# Fitting a minibinder to a MarR family regulator

The helical site on this MarR family transcriptional regulator from Ralstonia mixes aromatic and aliphatic side chains with charges of both signs. A binder must cover greasy surface without stranding polar groups away from water or a partner. Our candidate is a 70-residue minibinder. All structures and effects on binding here are computed by modelling the interface, and none is measured.

Target sequence: MSAAIDDPVYAGLTGALRDFYIRSQHVLDTLLAEKGISWARMKLIYFIRHEGSVRSVDLMRAFGHAPRTVTEAVDALERDGLVERVPDPVDRRAKNISLTRAGEALCQSAEPIRRRLAAEICGVLDPDEQRVLQDMLTRMSQRLATIEAAAERGAQG

Starting binder: MTLIEKFEKAVEEIKENPELKNDPEKARNKLKGLLYYTGGFFFSPEFEKKLDAIDLKNLDELKEAFKKSQ

Structure prediction before any mutation:
Amino acid sequence: MSAAIDDPVYAGLTGALRDFYIRSQHVLDTLLAEKGISWARMKLIYFIRHEGSVRSVDLMRAFGHAPRTVTEAVDALERDGLVERVPDPVDRRAKNISLTRAGEALCQSAEPIRRRLAAEICGVLDPDEQRVLQDMLTRMSQRLATIEAAAERGAQG
Amino acid sequence: MTLIEKFEKAVEEIKENPELKNDPEKARNKLKGLLYYTGGFFFSPEFEKKLDAIDLKNLDELKEAFKKSQ
Repeated sequence: MSAAIDDPVYAGLTGALRDFYIRSQHVLDTLLAEKGISWARMKLIYFIRHEGSVRSVDLMRAFGHAPRTVTEAVDALERDGLVERVPDPVDRRAKNISLTRAGEALCQSAEPIRRRLAAEICGVLDPDEQRVLQDMLTRMSQRLATIEAAAERGAQG
Repeated sequence: MTLIEKFEKAVEEIKENPELKNDPEKARNKLKGLLYYTGGFFFSPEFEKKLDAIDLKNLDELKEAFKKSQ
């Protein structure tokens, strides 16, 4: 019996990874709804937090959204008091989008939710299991990064 | 750019910007922003502790810890 050579192991593993990721995203979105925000909108807020200040074109590029979609999302965030548009001090025709104090406070209020979820999920594993799993996923992710880089070079060449 | 390259760039930007260098909370928020908008919310408790305890003297240690976690 040649069980070690049969390939269904990859389907089980990749299925488990996909299911875990999709379900964790759904659980997070459900928990964030208690703060009145979707995960999709939180991702925009986190991006703006990282950049400090962005323009609509930066959001379009980062998230692959059409201009109207970005405009509507930013308008909604501004209406909710989470971001503000400010004229660029050097180029007065440009508007810079940045988080307000309320937008930053929302990020801070969401952090315990993310930490609690992570602790509850990862806490089913002991510390050695966590370290081993992290190492395994890191190796798989590094191989994906290598493949992605090779594909980008081929597409550009 | 890869996520590692983006993180390293963000660390260097913090070192080179006096407003960020002198404000650990802003520096932390910049790094958390990057990591979280890419869909990553499961980082090890050890890495999360280092990220929460950002000390400008420890930015190189944080950068290396992130690279090892990738």

The starting design has no reliable predicted binding mode. Each mutant is built from, and compared with, the best design so far. Edits always refer to the binder.

## 1. F43I

F43I is predicted to be neutral. It trades an aromatic ring for a branched aliphatic side chain in a binder loop. Neither version docks convincingly, so there are no contacts to compare, and the starting design stays.

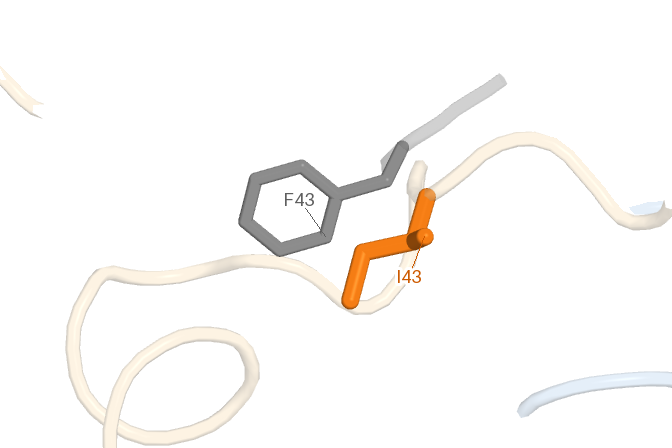
The F43I site, with no target residue near enough to draw; close-ups show old side chains in gray, new ones in orange and target residues in blue. Here and below, any dashes link polar atoms that lie close in one sampled model; the discussion ignores those that don't recur across predictions.

## 2. K49E and N58K

With K49E and N58K, the modelled interface improves, and both edits are carried forward. The binder now has a definite placement, yet neither Glu49 in its third helix nor Lys58 in a loop touches the target consistently. Their contacts do not explain the gain.

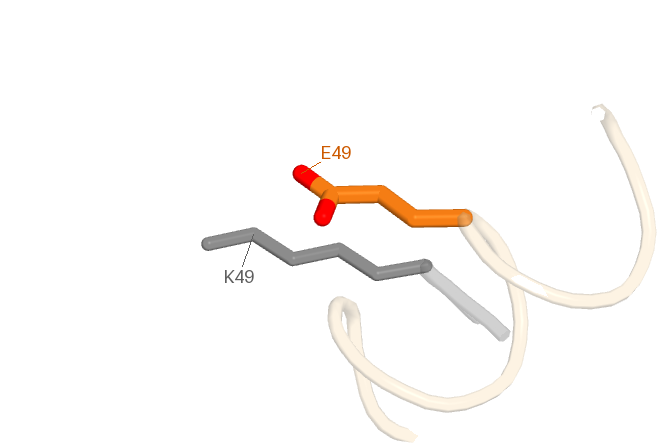
The K49E site, with no target residue close enough to show.

## 3. N29Q, L34I and E48D

Together, N29Q, L34I and E48D are expected to reduce affinity sharply. In the binder's second helix, Asn29 hydrogen-bonds to target Arg49 and Glu104, and Leu34 rests against target His50. Binder Glu48, in the third helix, forms salt bridges with target Arg114 and Arg115. The edits conserve chemistry but alter reach or branching, and the mutant loses its reliable placement. No single edit can be blamed.

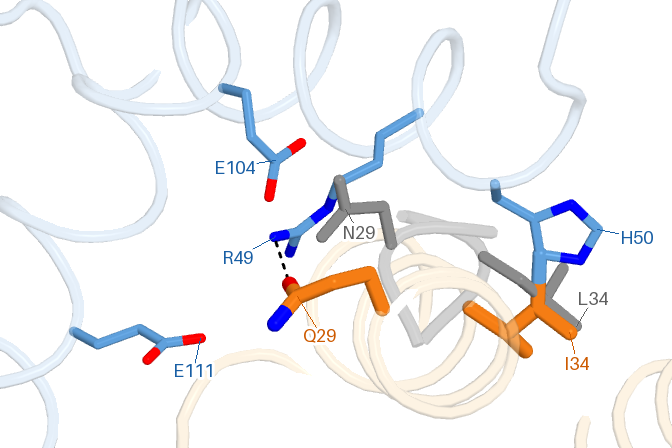
N29Q and L34I, with target Arg49, His50, Glu104 and Glu111.

## 4. K30Q, L34S and F42M

The combination K30Q, L34S and F42M is predicted to be very harmful. Before the edits, binder Lys30 makes backbone-mediated hydrogen bonds with target His50, Leu34 lies against that histidine, and the loop residue Phe42 covers target Ala118 and Ile121. Afterwards the docking is uncertain. Losing nonpolar surface at two separate patches is a plausible cause.

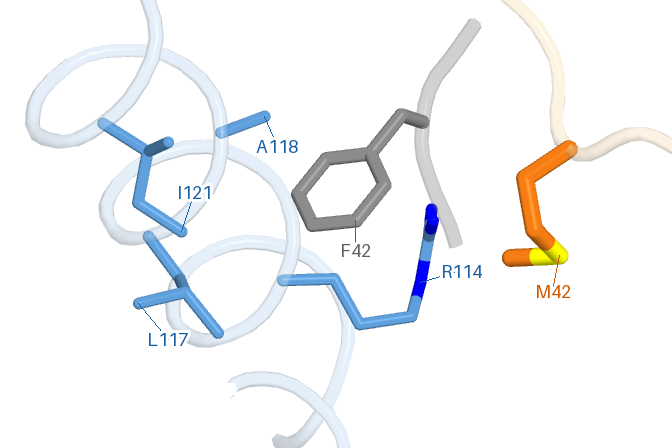
F42M laid onto the earlier design's pose, near target Arg114, Leu117, Ala118 and Ile121.

## 5. N29S, K32I and F41K

The modelled interface deteriorates badly with N29S, K32I and F41K. Ser29 shortens a hydrogen-bonding side chain, and Ile32 cannot make the salt bridge from Lys32 to target Glu111. Lys41 puts a charge where a loop phenylalanine contacts target Gln25, Leu28 and Trp39. Any of these could explain why no dependable complex emerges.

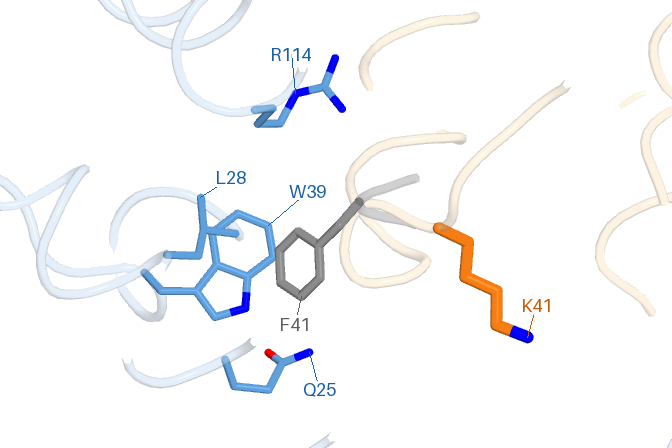
F41K superimposed on the earlier design's pose, with target Gln25, Leu28, Trp39 and Arg114.

## 6. G33S

G33S is expected to enhance affinity greatly and joins the best design so far. Gly33, in the binder's second helix, only grazes target Tyr46, Arg49 and His50. Serine packs against them and hydrogen-bonds to Arg49, probably filling a small gap. Nearby, binder Tyr36 gains a hydrogen bond to target Glu111 and Tyr37 meets target Lys43, although Asn29 loses its bond to Glu104.

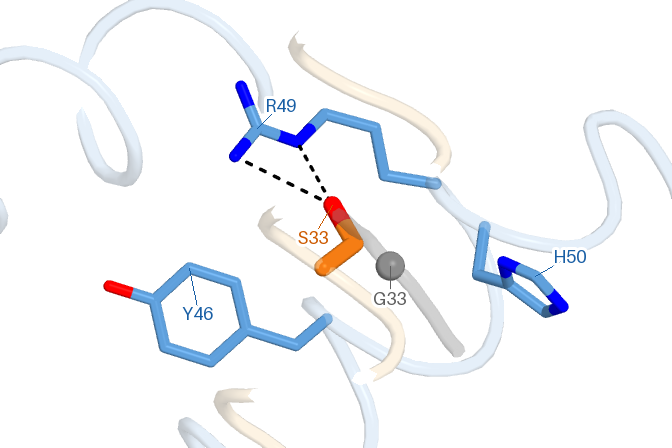
G33S beside target Tyr46, Arg49 and His50.

## 7. S33A, E48D and S69N

S33A, E48D and S69N are jointly predicted to be deleterious. Ala33 keeps serine's packing but cannot hydrogen-bond to target Arg49. The shorter Asp48 retains the salt bridge to target Arg114 but only packs against Arg115. In the binder's fourth helix, Asn69 loses the backbone hydrogen bond that Ser69 makes with target Gln134. Each polar loss may contribute.

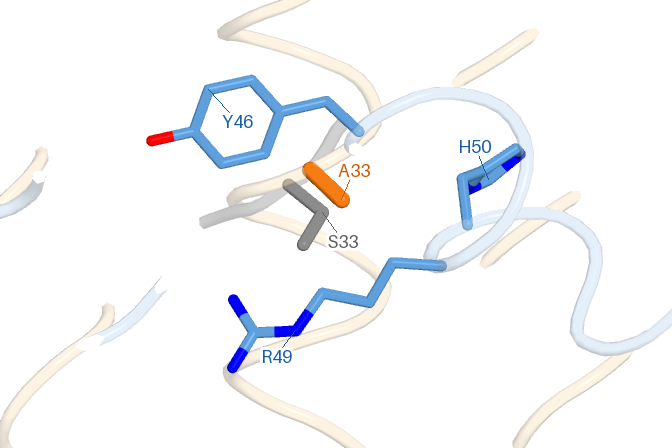
S33A with target Tyr46, Arg49 and His50.

## 8. K32Y, Y36R and E48R

A large drop in affinity is expected from K32Y, Y36R and E48R, and the predicted placement becomes unreliable. Tyr32 removes a salt-bridge partner for target Glu111. Arg36 replaces a ring lying against target Tyr46 and Arg114, while Arg48 reverses the charge facing Arg114 and Arg115. Crowding positive charges around these target arginines is a likely problem.

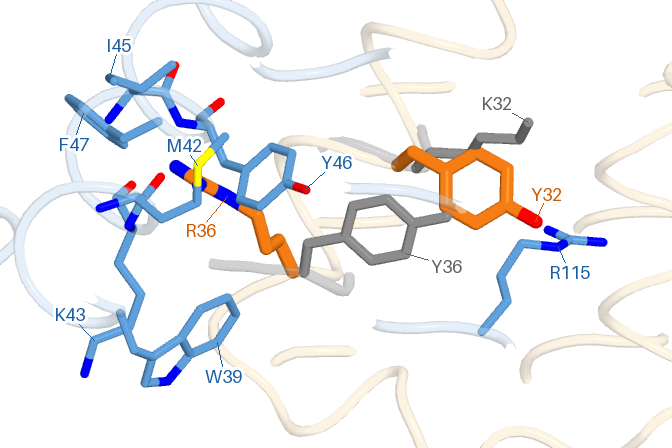
Y36R and K32Y laid onto the earlier design's pose, with target residues including Trp39, Lys43, Tyr46 and Arg115.

## 9. A10W, N29Q and K30G

A10W, N29Q and K30G are predicted to be strongly deleterious, leaving no credible docking. Ala10, in the binder's first helix, just brushes target His50, so tryptophan may not fit. Gln29 lengthens a side chain resting on target Arg49. Gly30 removes the lysine side chain that contacts His50 and may also loosen the helix.

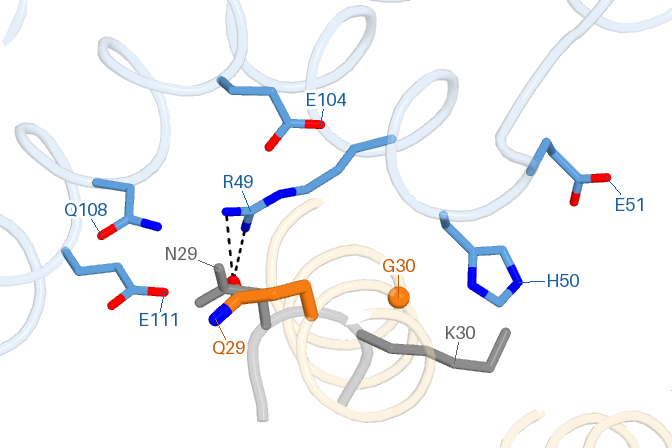
N29Q and K30G, with target residues including Arg49, His50 and Glu104.

## 10. A10D, D52E and S69Q

With A10D, D52E and S69Q, the modelled interface deteriorates. Asp10 gains a hydrogen bond to target His50, but binder Lys30 loses its packing and backbone hydrogen bond there. Glu52, in the third helix, keeps aspartate's salt bridge to target Arg115 and its proximity to the like-charged Glu111. Gln69 gives up the backbone bond to target Gln134. A new hydrogen bond need not mean a net gain.

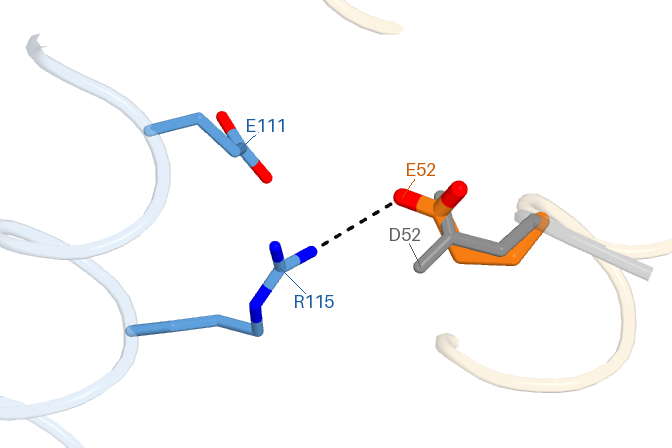
D52E with target Glu111 and Arg115.

## 11. S33N

S33N alone is predicted to be very harmful. Ser33 fits against target Tyr46, Arg49 and His50 and hydrogen-bonds to the arginine, whereas the mutant has no trustworthy placement. Asparagine can also form hydrogen bonds, so its greater bulk is the likelier problem. This spot seems to have room for little more than serine.

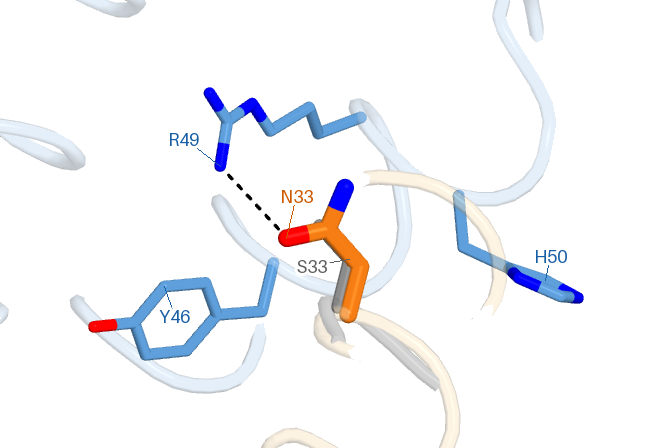
S33N next to target Tyr46, Arg49 and His50.

## 12. E48R

E48R is expected to reduce affinity severely. The salt bridges from binder Glu48 to target Arg114 and Arg115 become impossible, and the docking turns uncertain, probably because repulsion replaces attraction. This edit alone could account for the outcome of mutant 8, which therefore says little about its other edits.

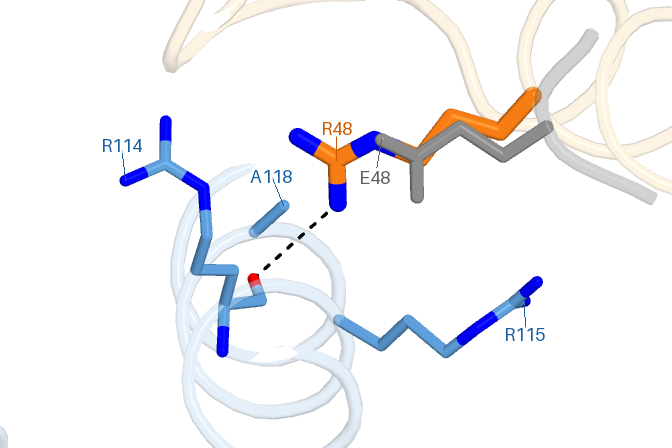
E48R with target Arg114, Arg115 and Ala118.

## 13. K30Q and Q70R

The modelled interface deteriorates greatly with K30Q and Q70R. In the best design so far, Lys30 packs and hydrogen-bonds at target His50, and the terminal Gln70 makes a backbone hydrogen bond to target Thr138. The mutant has no well-defined binding mode. Every mutant replacing Lys30 has fared badly, which casts suspicion on K30Q, but each carries other edits.

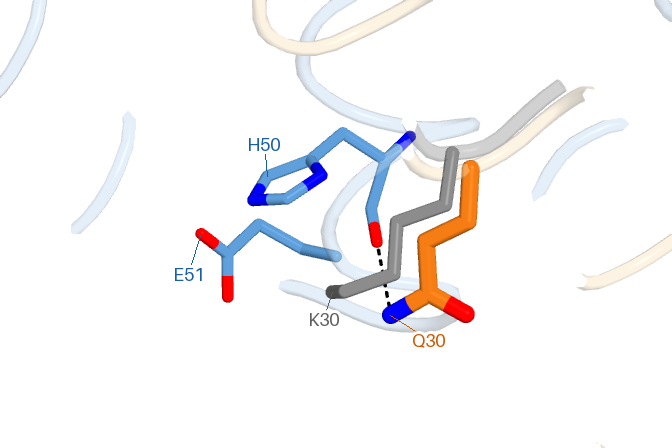
K30Q near target His50 and Glu51.

## 14. L56P

L56P is predicted to be harmless, but offers no gain and is not kept. Neither leucine nor proline at this binder loop position makes lasting contact with the target, and the loop apparently tolerates proline's restricted backbone. Elsewhere, binder Glu48 comes near the like-charged target Glu111.

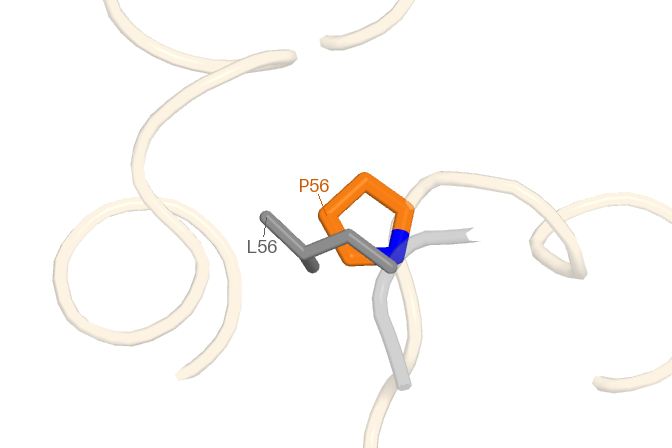
The L56P site, with no target residue within drawing range.

## 15. F43I

This time F43I is predicted to be beneficial, and it is carried forward. Phe43 has no consistent target contact, while Ile43 lightly touches target Arg114, and binder Glu48 again approaches Glu111. These changes hardly explain the gain; isoleucine may help arrange the loop holding Phe41 and Phe42. The same edit is neutral in mutant 1, so its predicted value depends on the surrounding design.

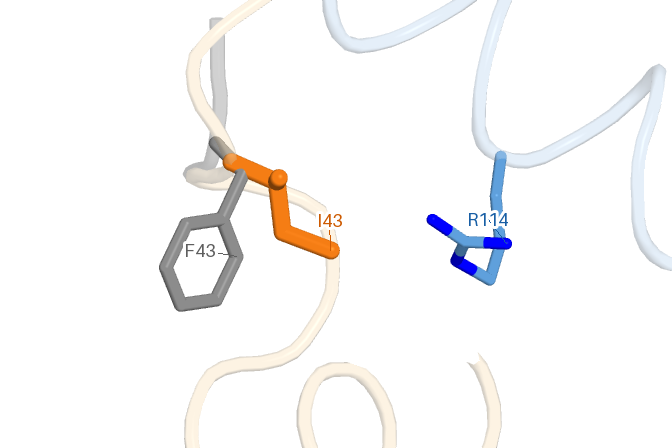
F43I beside target Arg114.

## 16. I4V, K32A and T38A

I4V, K32A and T38A together are expected to enhance affinity, and all are retained. Binder positions 4 and 38, in the first and second helices, make no steady target contact before or after. Ala32 gives up lysine's salt bridge to target Glu111 and its unfavorable proximity to Arg115. Binder Arg28 takes over the bridge, though it sits near target Arg49 and Arg115 itself, and Phe41 loses contact with target Leu117. The source of the gain is unclear, but Lys32 is dispensable in this combination.

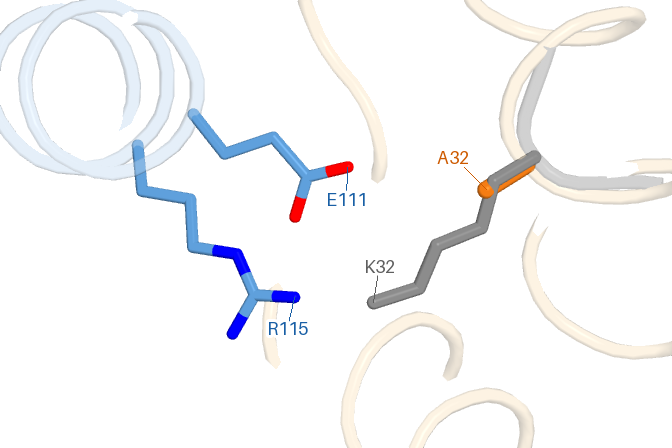
K32A with target Glu111 and Arg115.

## 17. Y36H and Y37W

Y36H with Y37W is predicted to be harmful. In the binder's second helix, His36 preserves tyrosine's contact with target Tyr46 and hydrogen bond to Arg114, but no longer packs against Glu111. Trp37 still meets target Lys43, Tyr46, Phe47 and Phe63, while exchanging His50 for Ala62. The binder's phenylalanine loop also shifts its contacts. Ring size and shape seem to matter at one or both positions.

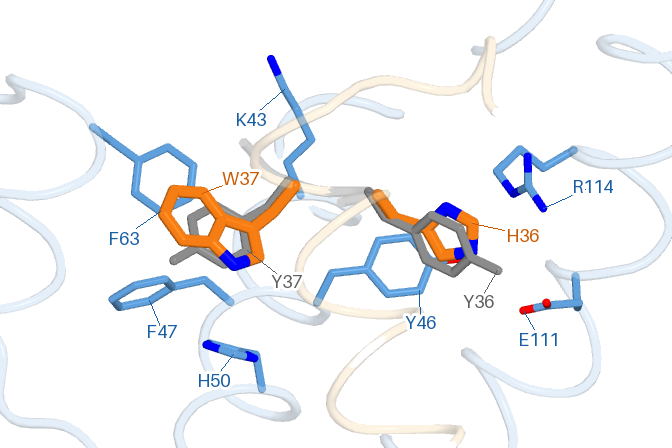
Y36H and Y37W among target Lys43, Tyr46, Phe47, His50, Phe63, Glu111 and Arg114.

## 18. L34Q and F41L

L34Q and F41L are expected to reduce affinity substantially. Gln34 still lies against target His50. Leu41 keeps the backbone hydrogen bond to target Arg114, but leaves the patch formed by Ser24, Gln25, Leu28 and Trp39 for Leu117 and Ala118. Binder Tyr37 also loses target Phe63, and Phe42 loses Ser24. The contacts suggest that leucine cannot span the ring's footprint, though L34Q may share the blame.

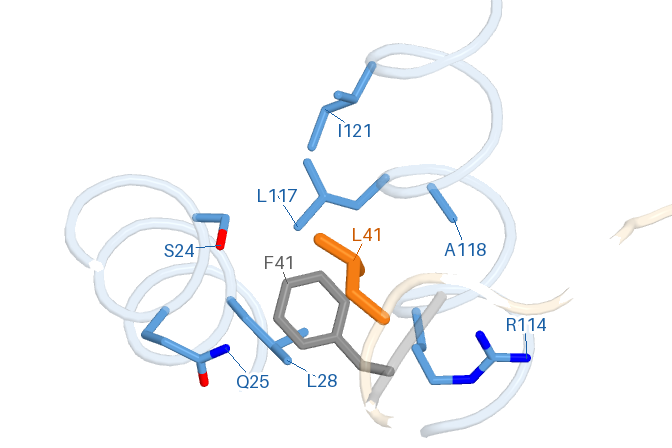
F41L with target residues including Ser24, Gln25, Leu28, Arg114, Leu117 and Ala118.

## 19. F42E

F42E is predicted to be highly deleterious. Binder Phe42 nestles among target Phe20, Ser24, Leu117, Ala118 and Ile121, whereas the glutamate mutant cannot be placed reliably. Burying a carboxylate on this mostly hydrophobic surface would probably cost hydration as well as the ring's packing.

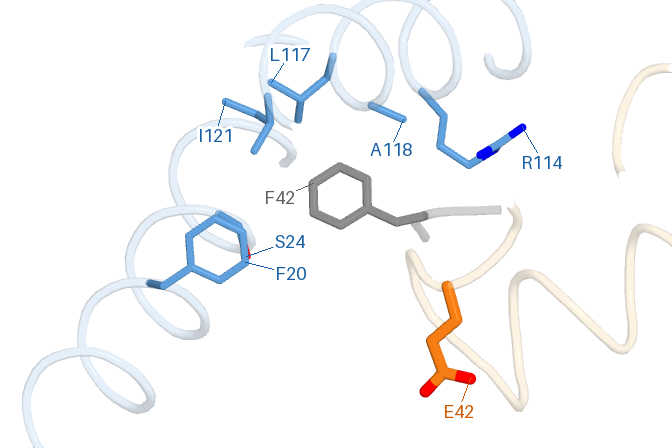
F42E laid onto the earlier design's pose, with target Phe20, Ser24, Arg114, Leu117, Ala118 and Ile121.

## What this target wants

The best design overall is mutant 16, carrying I4V, K32A, G33S, T38A, F43I, K49E and N58K. Its interface is confidently modelled and is predicted to be far better than that of the start.

Final binder: MTLVEKFEKAVEEIKENPELKNDPEKARNKLASLLYYAGGFFISPEFEEKLDAIDLKKLDELKEAFKKSQ

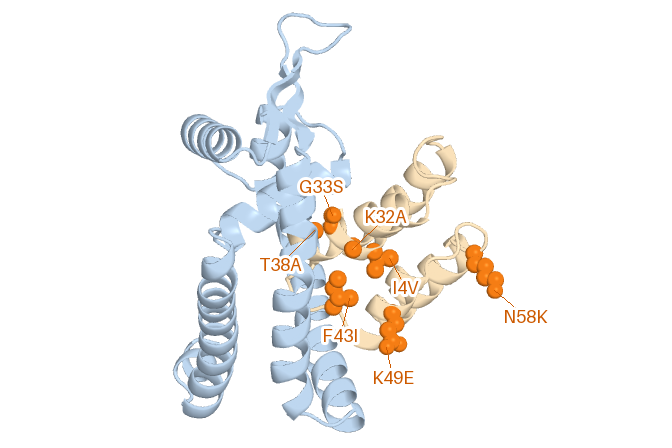
The final complex, with the target pale blue, the binder pale orange and side chains that differ from the start as orange spheres.

The predictions favor a binder whose second helix lies against target Tyr46, Arg49 and His50. Position 33 wants a small hydrogen-bonding side chain, with serine preferred to both glycine and asparagine. Tyr36 and Tyr37 supply broad aromatic packing, while Asn29, Lys30 and Leu34 cover Arg49 and His50. These are best retained, although the evidence comes only from combined edits.

In the following binder loop, the predictions favor phenylalanine at 41, against target Leu28 and Trp39, and at 42, against Phe20, Leu117 and Ile121, with isoleucine beside them at 43. Acidic side chains at binder 48 and 52 complement target Arg114 and Arg115. Binder Arg28 pairs with target Glu111, and Ser69 adds a peripheral backbone bond to Gln134.

The clearest things to avoid, each predicted to be very harmful on its own, are extra bulk at 33, a negative charge at 42 and a positive charge at 48.